The target was a putative Fis-like DNA-binding protein from Legionellales. An antibody Fv was modelled against a site spanning several of its helices and an acidic loop near its C-terminus.

Target sequence: MSAVMQQVEQNNEALTQQVVGAVKGYLNTVGNKDANLNLYQLIVEEVEAPLFRTVMELTRYNQSKAARVLGVSRGTLRTKLKRYFDDEFIGTRG

Starting Fv: VH: QVQLVQSGAEVKKPGASVKVSCKAFGYTSTSYVIHWVRQAPGQGLEWVGWISMIRGKTRYAQKFQGRVTMTRDTSISTAYMELSRLRSDDTAVYYCARNLPYRPYTMASWGQGTMVTVSS VL: DIQMTQSPSSVSASVGDRVTIACQASQYIGYDLNWYQQRPGKAPQLLIYKALLLHSGVPSRFSGSGSGTDFTLTINSLQPEDFATYYCQQADSRPLTFGGGTKLEIK

Here is the predicted structure of the unmutated complex.
């Protein structure tokens, strides 16, 4: 129990640092803080795409199981999969 | 490092079919897409379609719908593109390309190309 | 279908020059634009994705800018190996479409 909670805290800290790094990286890439960067969408897409793909892989492409693991409806899952991966997952189960 | 190795050049007559292969090295999963892009001599790049390696789902540019078939064999990490009812304006170099992680429309790794010549 | 228009179709420049290449989409594509370099006799190689981001291993003299419908590839301090044809490609929707290309010739 204690080791499990410690790993969760370490993972959360690592994720936070990666998000901060990504924000700084995007801002440095555009130089003068370009107007119309739409940073919110850029960051959200960078996090959500790997989250959804990883959970699909871990559930062996079972959409019902993936939706349960992610805590989203199947409809939401399908919308995100379409947005990030086109029809790559059409025909997977669930 | 990801490498895509394509089958060799083909010379075909009008009306024939051609099947080009694209073998991926350095992969351990099926979580990617293979695009096919062609380039006629002296011309630009033209997207033919893509295949998802997970279940073989395909999408083709409308121009090729009905003449192109893309397949894959995940046991040997190989994608195939077959183009039928060839005509002279199908003469081109045909490239396969693998997507950048998490970006299915971004072609990061390219095969060396396969020249397909259609002559009467 | 989203049409991609590149200009100029060709350009001649000297080593050390700054070169810009323009690309325009027929409709809004946000940041969903890629740039490729194709050296003579070789396959294309990814330079820039998401309009702005350098692909791994690409020299920092390459940069991308723009969003929406108007995009620019810039090469600072042109080198002899930059002699190639450059293509933009929209990554917004199928069918994926490329610009007509810009051939960069070294004087």

All structures and outcomes came from computational prediction of the interface, and none was measured. Numbering is sequential along each chain, not by an antibody scheme. Antibody residues are marked heavy-chain or light-chain, and all other numbered residues are the target's.

## Variant 1

Heavy-chain K57Y and P104F replaced a CDR-H2 lysine lying against D87 and I90 and a CDR-H3 proline touching Y84 and F85. The variant ranked better than the start and became the reference, the design on which further edits were made. In a shifted pose, the tyrosine hydrogen-bonded to the backbone of D87 and E88, while the phenylalanine contacted F85 and E88 and formed a backbone hydrogen bond with Y84. Either edit could have supplied the gain.

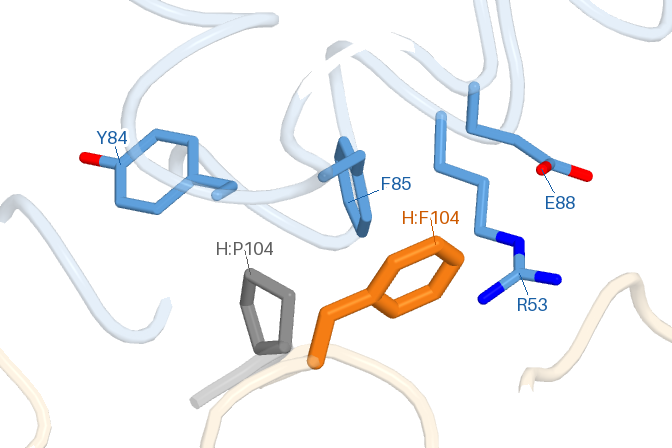
Heavy-chain P104F near R53, Y84, F85 and E88, with the old side chain gray, the new one orange and target residues blue. Throughout, dashed lines are the polar contacts of just the one model drawn; the discussion ignores those that don't recur across predictions.

## Variant 2

Heavy-chain S31E changed a CDR-H1 serine that hydrogen-bonded to E88 and, through its backbone, to R53. It ranked worse than the reference. Glutamate touched both residues but bonded to neither, and its negative charge was probably unwelcome beside E88.

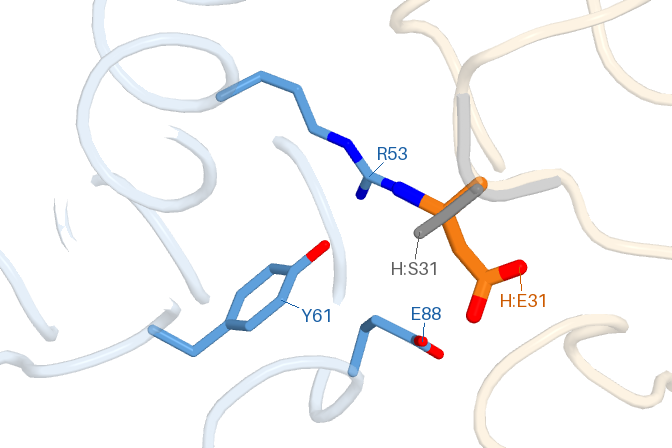
Heavy-chain S31E with target R53, Y61 and E88.

## Variant 3

Heavy-chain R103K and light-chain R94Y replaced two arginines: the first paired with E46 and touched Y84, and the second paired with D86. Together they ranked worse. Lysine kept the E46 salt bridge without the Y84 contact, while tyrosine met D86 with a hydrogen bond instead of a charge pair. Their effects could not be separated.

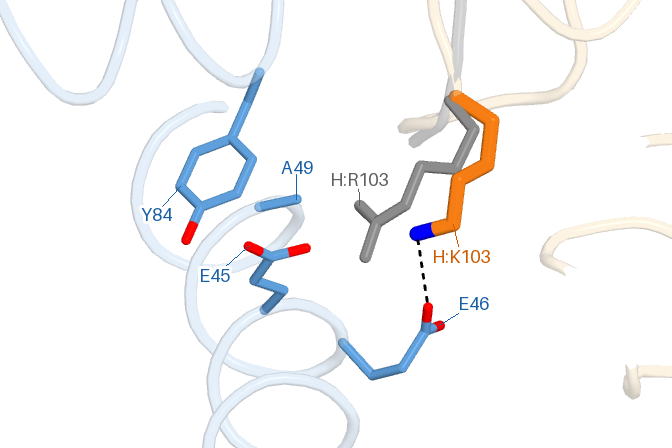
Heavy-chain R103K with target E45, E46, A49 and Y84.

## Variant 4

Heavy-chain R103H altered only the arginine contacting E46 and Y84. This variant ranked better and was carried forward. Histidine hydrogen-bonded to E46, and light-chain K50 gained contact with L42. A compact polar side chain may have fitted here more easily than a long cation.

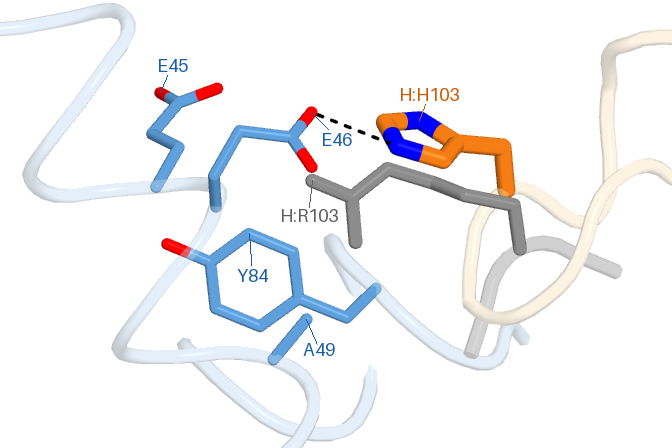
Heavy-chain R103H with target E45, E46, A49 and Y84.

## Variant 5

Heavy-chain Y105R replaced a CDR-H3 tyrosine that rested against D86 and hydrogen-bonded to it. The ranking was essentially unchanged, and the reference stood. Arginine bonded to the backbone of R83 but approached its positive charge, so gains and losses may have cancelled.

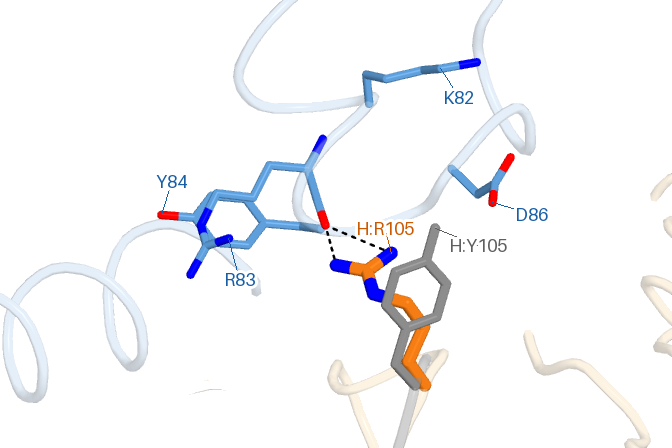
Heavy-chain Y105R with target K82, R83, Y84 and D86.

## Variant 6

Heavy-chain F104K removed the ring lying against F85 and E88. The result ranked worse. Lysine reached the R83 backbone and lay along Y84, F85 and D86, but E88 lost this contact and its hydrogen bonds with heavy-chain S52 and R55. An aromatic ring probably suited this partly hydrophobic patch better than a charge.

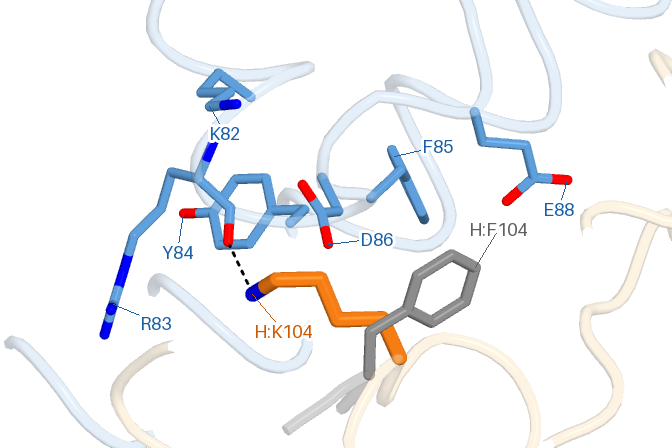
Heavy-chain F104K with target K82 to D86 and E88.

## Variant 7

Heavy-chain R55N and H103N replaced an arginine hydrogen-bonded to the backbone of E88 and I90 and the histidine bonded to E46. The pair ranked worse. The pose moved, with the first asparagine keeping only the I90 bond and the second finding no stable partner. Shorter reach at either position may have been responsible.

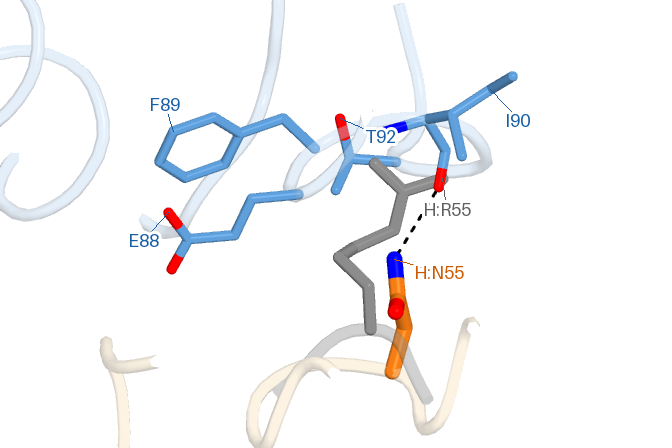
Heavy-chain R55N with target E88, F89, I90 and T92, the old binder superposed on the new pose.

## Variant 8

Heavy-chain W50N and R59N changed a CDR-H2 tryptophan resting on D86 and an arginine salt-bridged to D87. This combination ranked worse. Both asparagines only grazed the acidic loop, suggesting a cost from lost packing, lost charge pairing or both.

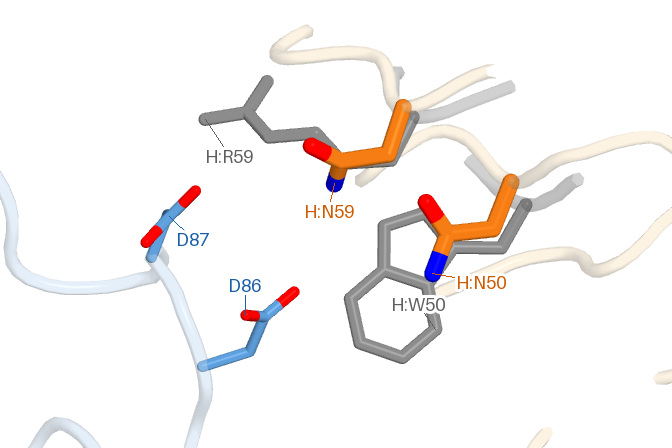
Heavy-chain W50N and R59N with target D86 and D87.

## Variant 9

Heavy-chain Y102L replaced a CDR-H3 tyrosine spanning A49, P50, R53 and F85. Leucine ranked worse. It kept the other contacts but no longer reached A49, so the broader ring probably covered this helical surface more fully.

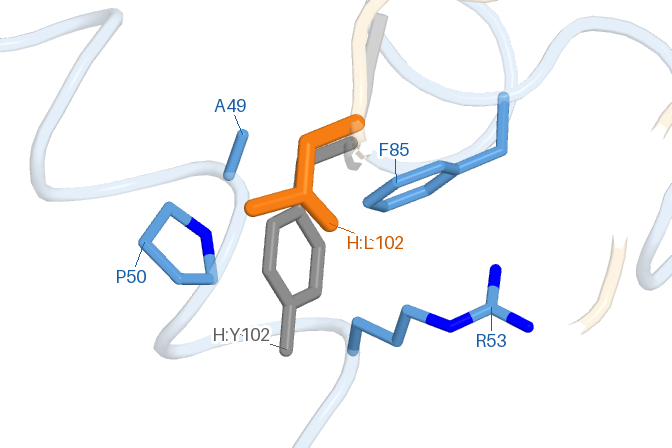
Heavy-chain Y102L with target A49, P50, R53 and F85.

## Variant 10

Light-chain R94S changed a CDR-L3 arginine that formed salt bridges with D86 and D87 and lay near K82. Ranking better, it became the reference. Serine hydrogen-bonded to D86, the pose shifted, and heavy-chain S31 and W50 gained hydrogen bonds to E57 and D86, respectively. These bonds and reduced repulsion from K82 may have outweighed the lost salt bridges.

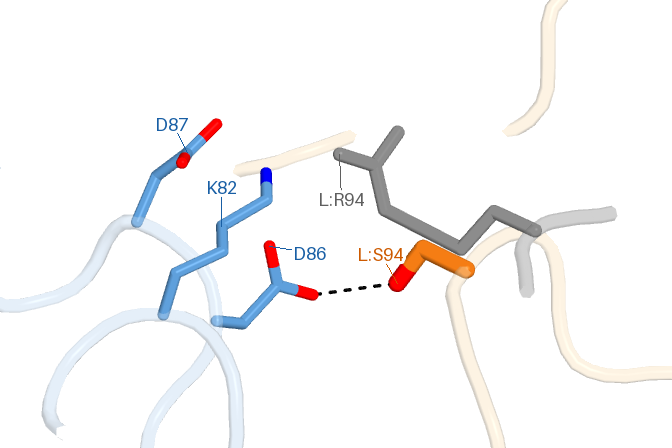
Light-chain R94S with target K82, D86 and D87.

## Variant 11

Heavy-chain R55K replaced an arginine now lying against Y61, E88 and F89. It ranked worse despite preserving the charge. Lysine merely brushed E88 and T92, which suggested that arginine's flat guanidinium group mattered for packing.

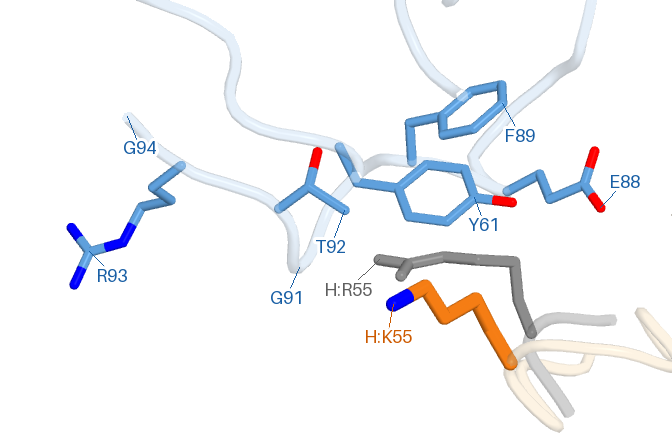
Heavy-chain R55K with target Y61, E88, F89 and G91 to G94.

## Variant 12

Heavy-chain V33H and light-chain L53I changed a valine in marginal contact with E88 and a leucine resting on Y26. The variant ranked far worse. Histidine hydrogen-bonded to E88 and isoleucine still touched Y26, while heavy-chain F104 lost contact with E88. Crowding there was possible, but the contacts explained neither the size of the drop nor which edit caused it.

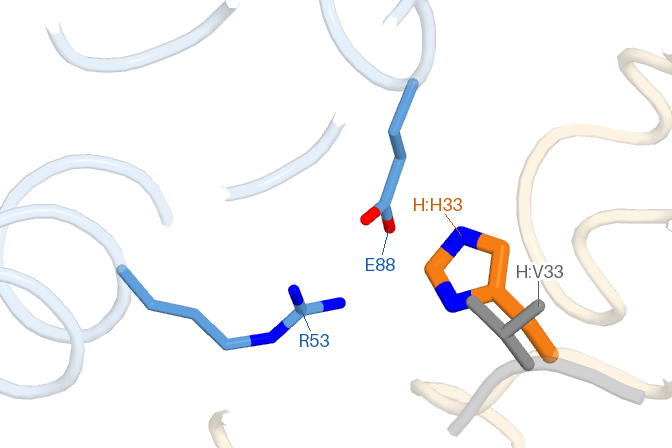
Heavy-chain V33H with target R53 and E88.

## Variant 13

Heavy-chain Y57K and Y105R replaced one tyrosine touching E88 and G91 and another hydrogen-bonded to D86. The pair ranked better, and both edits were kept. The restored lysine bonded to the backbone of D87 and I90, and the arginine to that of K82 and R83. Added positive charge plausibly suited the acidic loop. The arginine alone had made little difference in variant 5, but against a different reference, so neither edit could be credited separately.

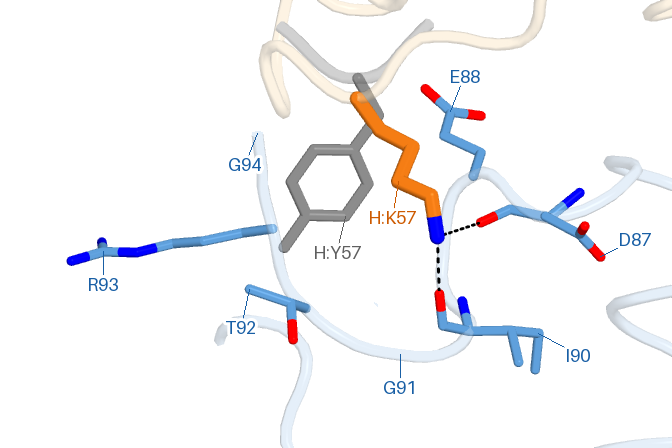
Heavy-chain Y57K with target D87, E88 and I90 to G94.

## Variant 14

Light-chain S94M removed the hydroxyl bonded to D86. This single edit ranked far worse. Methionine scarcely engaged D86, and heavy-chain W50 lost its D86 hydrogen bond and its contacts with D87 and E88. The larger, nonpolar side chain apparently disturbed its neighbourhood as well.

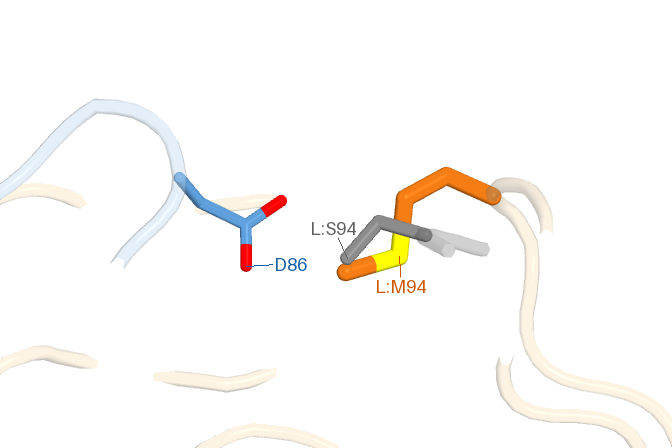
Light-chain S94M with target D86.

## Variant 15

Heavy-chain Y102D and light-chain Y31H replaced the tyrosine covering A49, P50 and R53 and a CDR-L1 tyrosine that touched L42 and bonded to the N38 backbone. The outcome was a worse ranking. Aspartate gained a salt bridge with R53, and histidine bonded to the L37 backbone instead, but heavy-chain S31 lost its hydrogen bond to R53. The new charge pair may not have repaid the aromatic surface lost across the two positions.

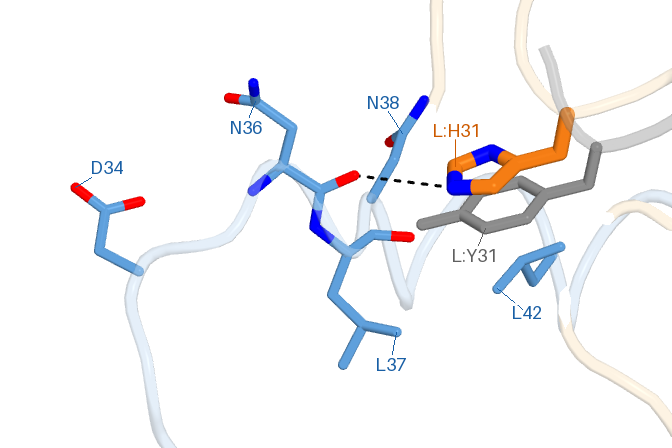
Light-chain Y31H with target D34, N36, L37, N38 and L42.

## Variant 16

Heavy-chain Y32V changed a CDR-H1 tyrosine that only skimmed R53. It ranked about the same and was not kept. Valine made no persistent contact, consistent with a peripheral position.

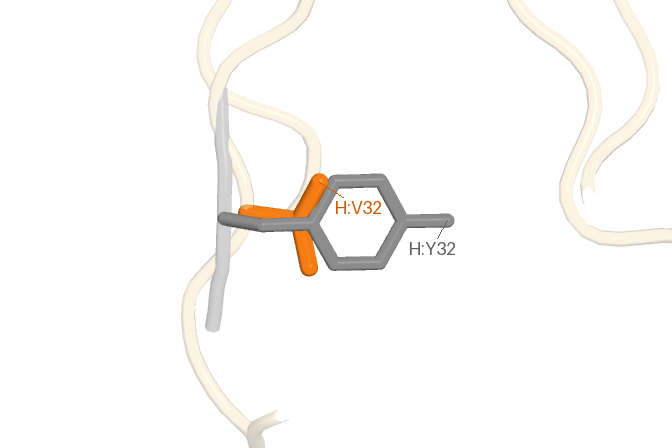
Heavy-chain Y32V, with no target residue near enough to draw.

## Final design and target preferences

Variant 13 was the best design overall. It ranked far better than the start, with a confidently predicted interface, and carried heavy-chain R103H, P104F and Y105R and light-chain R94S.

Final Fv: VH: QVQLVQSGAEVKKPGASVKVSCKAFGYTSTSYVIHWVRQAPGQGLEWVGWISMIRGKTRYAQKFQGRVTMTRDTSISTAYMELSRLRSDDTAVYYCARNLPYHFRTMASWGQGTMVTVSS VL: DIQMTQSPSSVSASVGDRVTIACQASQYIGYDLNWYQQRPGKAPQLLIYKALLLHSGVPSRFSGSGSGTDFTLTINSLQPEDFATYYCQQADSSPLTFGGGTKLEIK

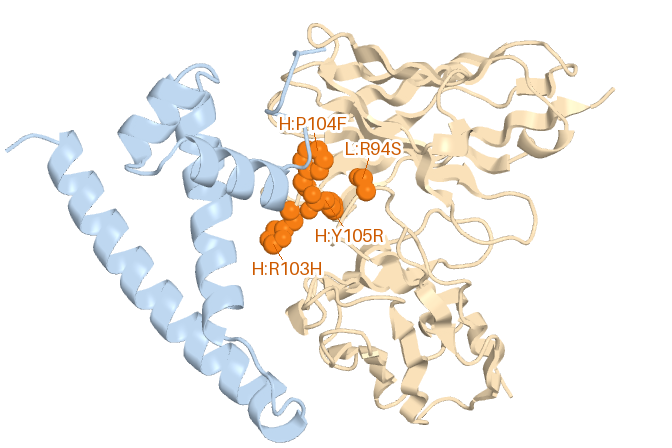
The final complex, with the target pale blue, the binder pale orange and side chains differing from the start as orange spheres.

The predictions favored surrounding the acidic D86 to E88 loop with hydrogen-bond donors and well-placed cations: heavy-chain W50, S52, R55, K57, R59 and R105, plus the small hydroxyl of light-chain S94. They favored aromatic rings at heavy-chain Y102, over A49, P50 and R53, and at heavy-chain F104, beside F85, with heavy-chain H103 as the partner for E46. Heavy-chain S31 bonded to R53 and E57, while light-chain Y31, K50 and L53 extended the interface to L42, E45 and Y26, respectively.

The predictions disfavored glutamate in place of heavy-chain S31, lysine for heavy-chain R55 or F104, leucine for heavy-chain Y102 and, most strongly, methionine for light-chain S94 or heavy-chain V33H combined with light-chain L53I. Charge pairing alone was a poor guide: at E46 and D86, shorter hydrogen-bonding side chains ranked better than the salt-bridging arginines they replaced.